Side-chain substitutions in a minibinder against a Paenibacillus NAD(+) diphosphatase

The binder covers a surface of NAD(+) diphosphatase from an unclassified Paenibacillus that combines exposed aromatic and aliphatic side chains, basic loops and a cluster of glutamates. The target sequence may represent one domain of the enzyme.

Target: MSTAVLNRELDRILLIQQYKRKDYILLAGYVNKGENAEVALVREVKEEAGLEVIAYEYMRSQYFAPSNTLMLNYISVADTEDLSAMSDELDHAAWFTLDEAADAILPGSLAESFLLTIIDKLRQGRALEDFTAAVR

Starting binder: MNAREVYEELRSILLELIDNDFDVPGPDELFERVFELSPLFLALEASSDDGSEFYSEVSESEVREVKKLIIYFEDYYFSDEAREKRRRRR

Predicted structure:
């Protein structure tokens, strides 16, 4: 699964860098055996970015035929922007405004395709109450 | 191939590509090999009876590492940069 992590204000998106590369992408991970996708979402955001997910929304799935992969695309809303507990697995993570994120993300990537869909949805008007509250 | 052999080859190829900024001799053969091994690795993990025999050969952290490399590779493969590099090689 792949997720755009938003702040509470829904005006900034978390982008990440990995593997000593300078390109920005979205946070992603696999759903573990026996794990619901939303549980994996909350777990991966916590493990990678050290953030608590308070709400989410399933957006779409995409099948990637070359590797026979089904990608589940989610929006996550984090309770804070505090990255002090970020995992060593990330080289860098930063909060971007919607326009900054569209400019910074790896052009043409699967992450960009999803990001642009999310930005379009957010510009149609969204409130935190429109998302599914994360279950504890 | 067993789970350890698939893991080692898949990881080796992915890191070689990433460490060299995907600028390696004959990269399309390596891409094809990744597309071959990735679903095989995932199928071996998924078909494991109780998971214990698979995880005695490839640990949970090693599985997580390879899965993250696969996701990154897929994102990069479709990027404008990667497509342009493939076009220039042909």
């Amino acid at each position: 699964m792949s997720t755009a992590v938003l702040n509470r204000e829904l005006d900034r998106i978390l982008l990440i860098q990995q593997y000593k590369r300078k390109d920005y992408i979205l946070l992603a991970g696999y759903v573990n055996k026996g794990e619901n996708a939303e549980v994996a979402l909350v777990r991966e955001v916590k493990e990678e970015a050290g953030l608590e997910v308070i709400a989410y929304e399933y957006m779409r799935s995409q099948y990637f035929a070359p590797s026979n992969t089904l990608m589940l695309n989610y929006i996550s809303v984090a309770d804070t922007e505090d990255l002090s507990a970020m995992s060593d697995e990330l080289d860098h993570a930063a909060w971007f405004t919607l326009d900054e994120a569209a400019d910074a993300i790896l052009p043409g990537s699967l992450a960009e395709s999803f990001l642009l869909t999310i930005i379009d949805k957010l510009r149609q008007g969204r409130a935190l109450e429109d998302f599914t509250a994360a279950v504890r | 191939m067993n789970a350890r052999e698939v893991y080692e080859e898949l990881r080796s190829i992915l890191l070689e590509l990433i460490d060299n900024d995907f600028d390696v001799p004959g990269p399309d053969e390596l891409f094809e090999r990744v597309f071959e091994l990735s679903p095989l690795f995932l199928a071996l993990e998924a078909s494991s009876d109780d998971g214990s025999e698979f995880y005695s050969e490839v640990s949970e952290s090693e599985v997580r590492e390879v899965k993250k490399l696969i996701i990154y590779f897929e994102d990069y493969y479709f990027s404008d940069e990667a497509r342009e590099k493939r076009r220039r090689r042909r």

The 90-residue binder lays its fourth helix across this surface, flanked by its first and second helices and nearby loops. All structures and binding effects here are computed by a model, not measured. Each variant is made from, and compared with, the best design so far, which is initially the starting binder.

Variant 1. D21F+F35Y leaves predicted binding essentially unchanged. In a binder loop, D21 forms a salt bridge with target R21, whereas the uncharged phenylalanine finds no stable partner. On helix 2, F35 lies against target P66 and S67, and tyrosine retains only P66. Neither substitution is kept.

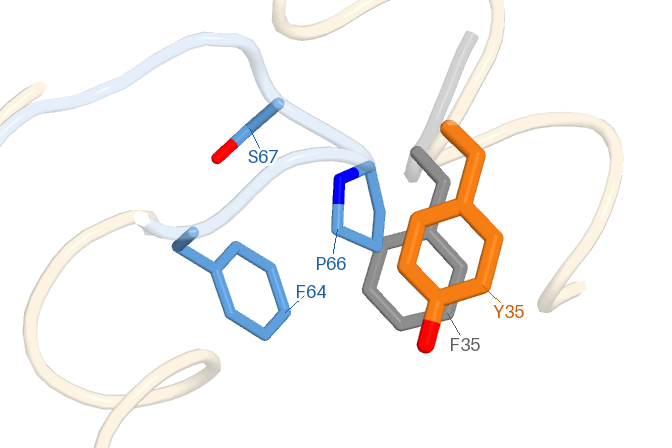
F35Y beside target F64, P66 and S67, with the old side chain in gray, the new one in orange and target residues in blue. Each close-up shows one of several predicted models, with close polar atoms joined by dashes; the description keeps to bonds found in a majority of the models.

Variant 2. F35Y+I71A is inferior by the score. Y35 again touches only target P66. On helix 4, I71 covers target A28, G29 and Y30, but alanine only grazes Y30, and binder Y76 also parts from target R21. Removing hydrophobic bulk at 71 is a plausible cause, although the pair does not isolate it. Both are discarded.

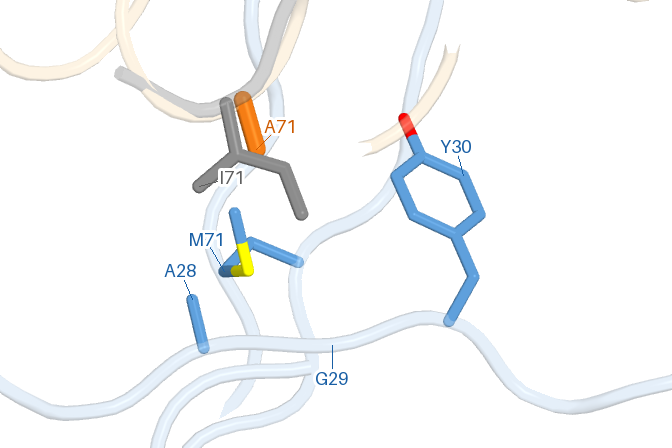
I71A near target A28, G29, Y30 and M71.

Variant 3. K85A is predicted to be tolerated, with no clear gain. Neither side chain makes a lasting target contact from this site on helix 4, which probably explains the indifference. Binder R83 gains a hydrogen bond to the backbone of target G108, but the starting design stands.

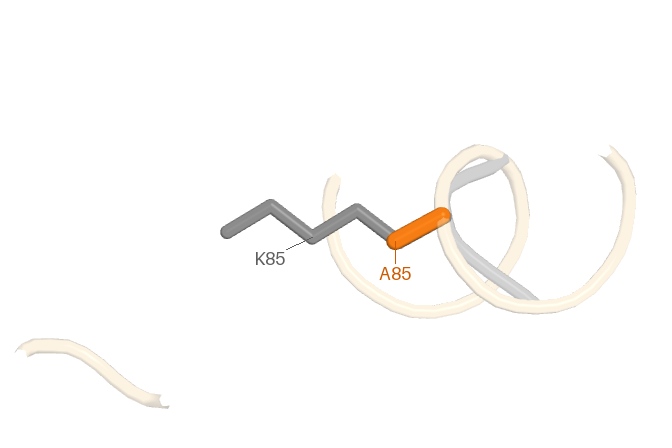
K85A, with no target residue close enough to be drawn.

Variant 4. Y76D is expected to reduce affinity. On helix 4, the tyrosine rests against target R21. Aspartate might seem a good partner for arginine, but it forms no stable contact, and binder F22 loses its contact with R21 too. The reach and broad face of the ring appear more useful here than a negative charge, and Y76 stays.

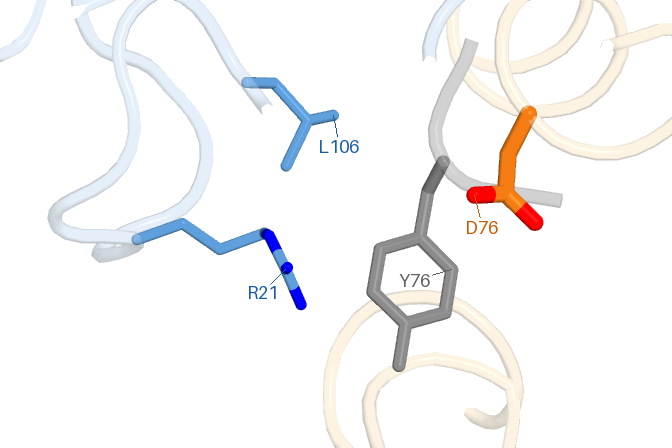
Y76D near target R21 and L106.

Variant 5. With A46V, predicted binding is unchanged. This helix 2 position makes a backbone hydrogen bond to target K33 with either residue, so the extra methyl groups seem to have little to add. Alanine is retained.

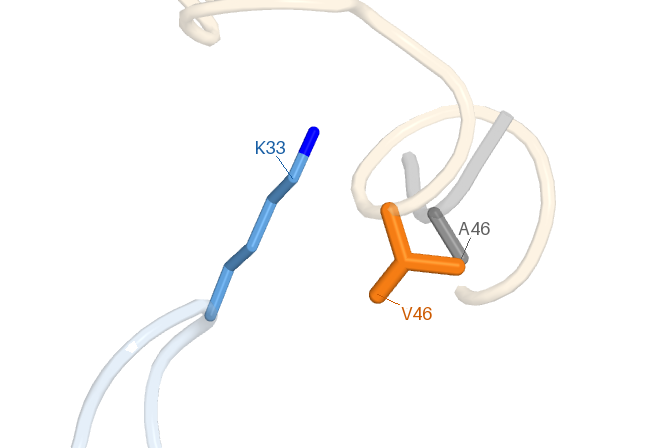
A46V beside target K33.

Variant 6. E74M is expected to enhance affinity. On helix 4, the glutamate lies against target F64 and hydrogen bonds to S67. Methionine gives up that bond and packs against target F64 and T69. Binder Y77 also reaches F64, and binder K68 gains a salt bridge to target E89 while losing its hydrogen bond to the backbone of A28. A flexible nonpolar chain probably suits this aromatic neighborhood better than a carboxylate, which is costly to strip of water. This becomes the best design so far.

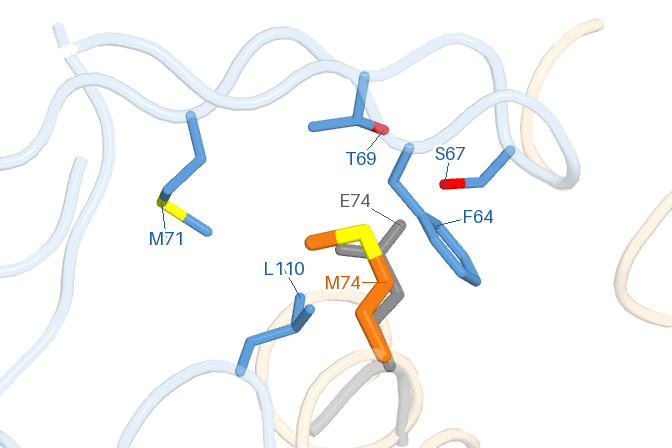
E74M among target F64, S67, T69, M71 and L110.

Variant 7. F35L+A46E is about equal by the score. Leucine preserves the contacts that F35 now makes with target F64 and P66, and adds S67. Glutamate at 46, like alanine in this design, scarcely reaches target K33, so no salt bridge results. The pair is not carried forward.

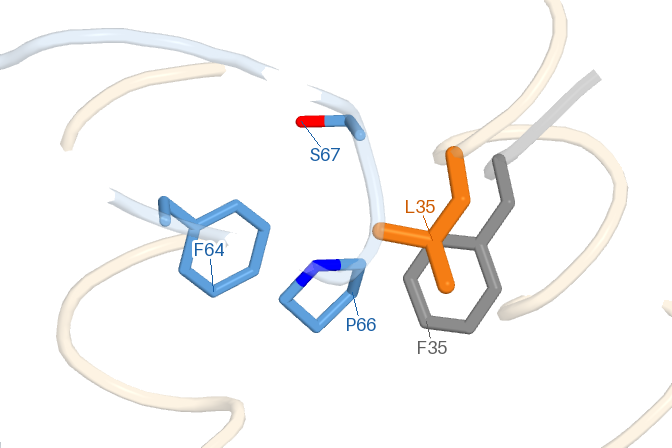
F35L against target F64, P66 and S67.

Variant 8. Y72E+D75H is predicted to be damaging. Both sites lie on helix 4. Y72 packs against target Y19, R21 and I25 and hydrogen bonds to R21 and D23; glutamate gains a salt bridge to R21 but loses I25 and D23. D75 hydrogen bonds to the backbone of target L110 and A111, whereas histidine merely leans on I25 and A111. A carboxylate is well suited to backbone NH groups, and a ring to broad packing, so either loss could be responsible. Y72 and D75 stay.

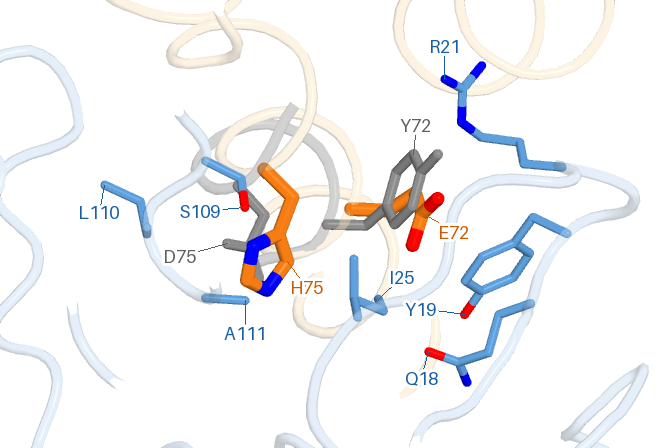
Y72E+D75H amid target Q18, Y19, R21, I25, S109, L110 and A111.

Variant 9. F35Y, now alone, reduces predicted binding. Tyrosine leaves target F64 for A65, keeps P66 and forms a backbone-to-backbone hydrogen bond with it. Nearby, binder P39 shifts from target S67 to N68. The hydroxyl may prevent the ring from settling against F64, a cost that could have been absent or masked in variant 1. F35 is retained.

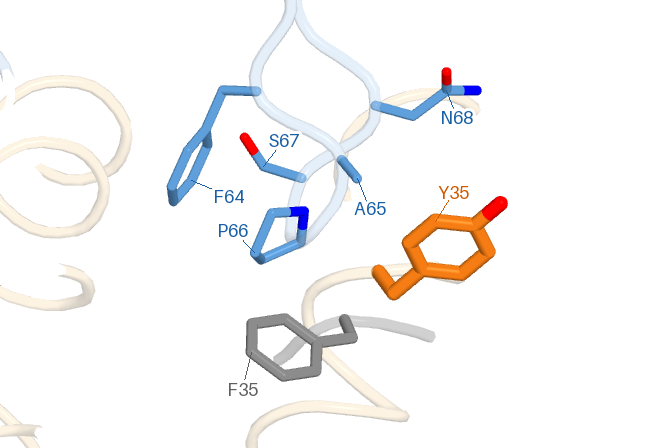
F35Y alongside target F64, A65, P66, S67 and N68.

Variant 10. K67Q+S79A is superior by the score. Both sites are on helix 4. Glutamine lies against target Y30 as lysine did, but without the charge. S79 touches target L106, while alanine also reaches S109 and forms a backbone-to-backbone hydrogen bond with G108. Binder L42 and I71 pick up contacts with target Y30. A small, helix-favoring alanine may seat the helix more snugly, but the credit cannot be divided. Both substitutions enter the best design so far.

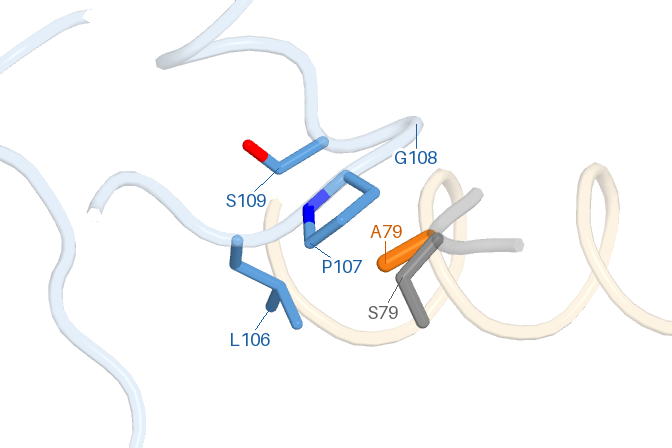
S79A next to target L106, P107, G108 and S109.

Variant 11. S48D is inferior by the score. This binder loop position keeps its backbone hydrogen bond to target K33, but the aspartate forms no salt bridge. Binder E45 loses both its salt bridge and its backbone hydrogen bond to K33, while binder A46 gains a backbone bond. The added charge seems to disturb an existing arrangement, and serine stays.

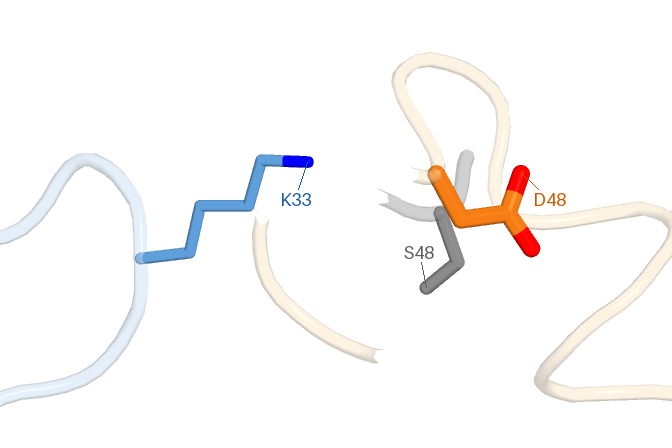
S48D beside target K33.

Variant 12. D19E is predicted to be advantageous. On helix 1, aspartate falls just short of target Y19 and K20, whereas glutamate packs against both. The charge is the same, so the extra methylene probably supplies the needed reach, and glutamate is also the better helix former. The substitution joins the best design so far.

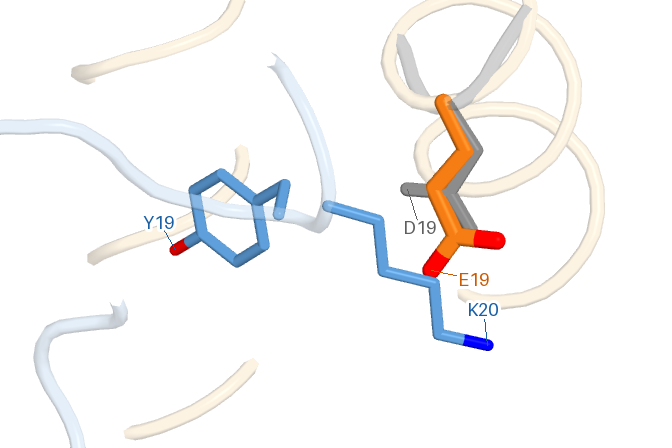
D19E next to target Y19 and K20.

Variant 13. With I18K+F22Y, predicted binding is greatly reduced. On helix 1, lysine still touches target Y19 but lacks the backbone hydrogen bond that I18 makes to target R21. Loop position 22 hardly meets R21 with either ring. Binder E19 also loses target Y19 and K20, and binder D21 no longer packs on R21. A positive charge beside this basic loop is a likely culprit, though F22Y cannot be excluded. Neither is kept.

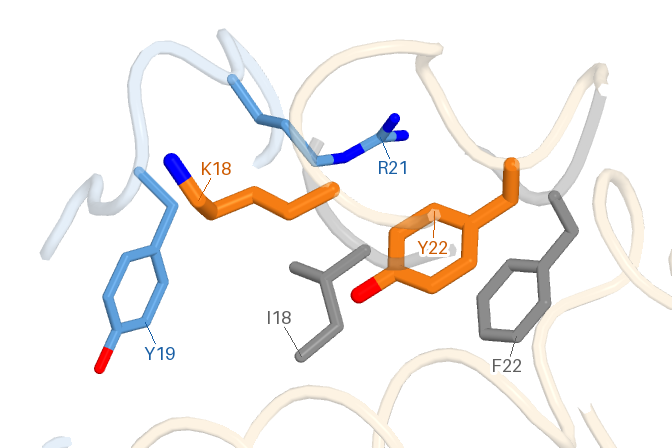
I18K+F22Y near target Y19 and R21.

Variant 14. Y76Q is expected to lower affinity. Y76 now spans target R21, I25 and L106, and glutamine replaces all this packing with a hydrogen bond to R21. Binder Y72 also loses its contacts with target I16 and A28. As with aspartate, a smaller polar side chain seems unable to stand in for the ring, so tyrosine stays.

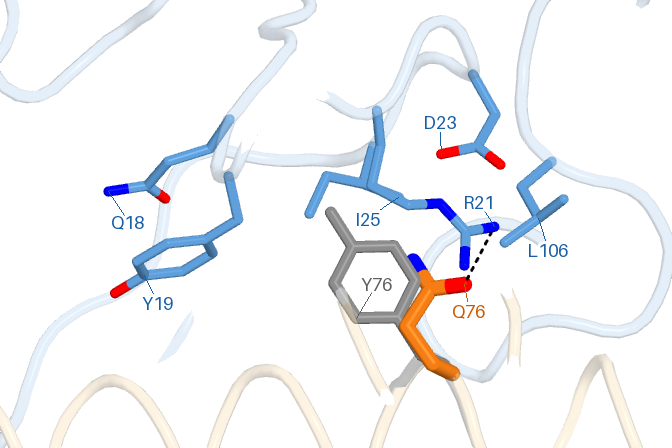
Y76Q among target Q18, Y19, R21, D23, I25 and L106.

Variant 15. L42F+R64K is predicted to be damaging. On helix 2, L42 touches target Y30, but the bulkier phenylalanine finds no lasting contact. On helix 4, R64 hydrogen bonds to target N32; lysine instead pairs with target E47, close to the like charge of R43. Binder E45 and S48 lose their backbone bonds to target K33, and binder K68 its salt bridge to target E89. Either substitution could unsettle this edge, and both are discarded.

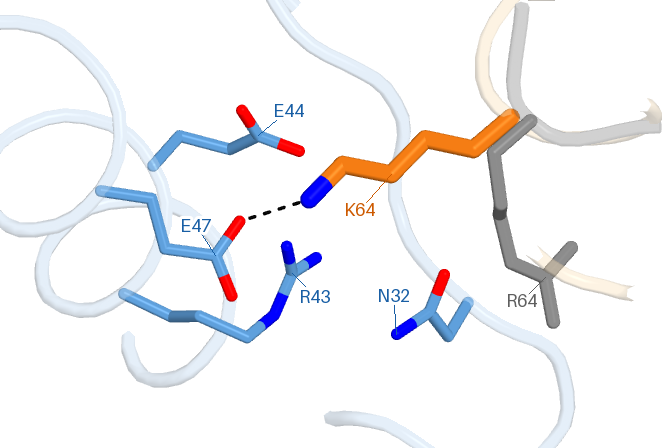
R64K near target N32, R43, E44 and E47.

Variant 16. F35L on its own is inferior by the score. Leucine keeps target P66 but loses F64, and binder M74 slips away from target Q62. In variant 7, in an earlier background and alongside A46E, leucine still reached F64 and was tolerated. Together with variant 9, this suggests that keeping the F64 contact matters once M74 is present. Phenylalanine stays.

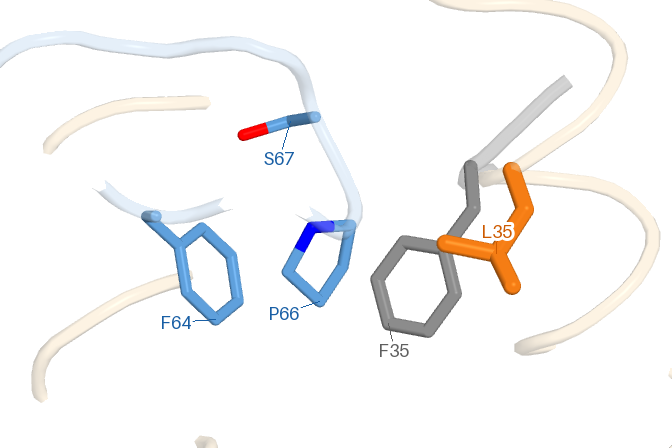
F35L beside target F64, P66 and S67.

Variant 17. A79L reduces predicted binding. Leucine preserves the backbone hydrogen bond to target G108 but trades L106 and S109 for L110, and binder F78 also loses target S109. The larger side chain probably fits this close approach to the target loop less well. Alanine is retained.

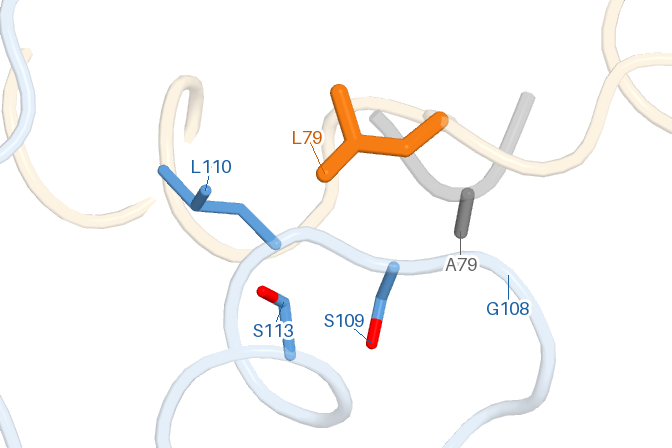
A79L near target G108, S109, L110 and S113, with the old binder superimposed on the new pose.

The best design overall is variant 12, which carries D19E+K67Q+E74M+S79A. It is far superior to the starting binder by the score, and its interface is predicted with confidence.

Final binder: MNAREVYEELRSILLELIENDFDVPGPDELFERVFELSPLFLALEASSDDGSEFYSEVSESEVREVQKLIIYFMDYYFADEAREKRRRRR

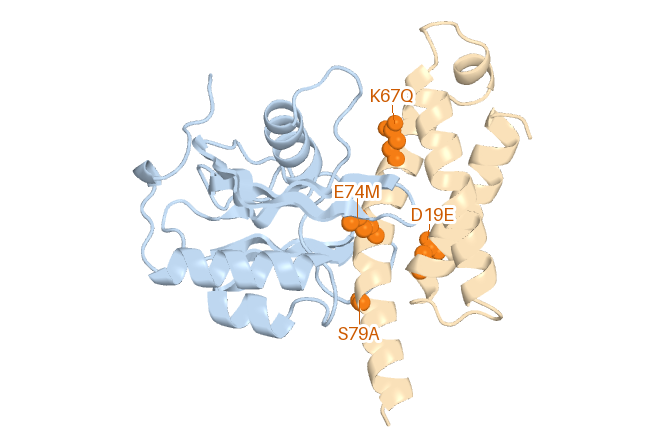
The final complex, with the target in pale blue, the binder in pale orange and the side chains that differ from the start as orange spheres.

The predictions favor a binder whose fourth helix covers the target's nonpolar patches. Methionine at 74 lies against target Q62, F64, M71 and L110, with binder F35, Y77 and F78 also gathered around F64. Tyrosine at 76 spans target R21, I25 and L106, and a small alanine at 79 fits against the L106 to S109 loop. Binder I71 and L42 on target Y30, Y72 on target Y19 and I25, and D75 on the backbone of target L110 and A111 also appear worth keeping, although they were changed only in pairs.

Among the polar contacts, the predictions favor the reach of glutamate at 19 toward target Y19 and K20, and they are consistent with keeping binder E45 and S48 on target K33, R64 on target N32, Q67 on target Y30 and K68 among target E44, E48 and E89. They disfavor small polar residues at 76, leucine at 79, aspartate at 48, replacements at 35 that lose target F64 and, probably, a positive charge at 18. An opposite charge placed near target R21 or K33 brings no predicted benefit when it displaces contacts already there.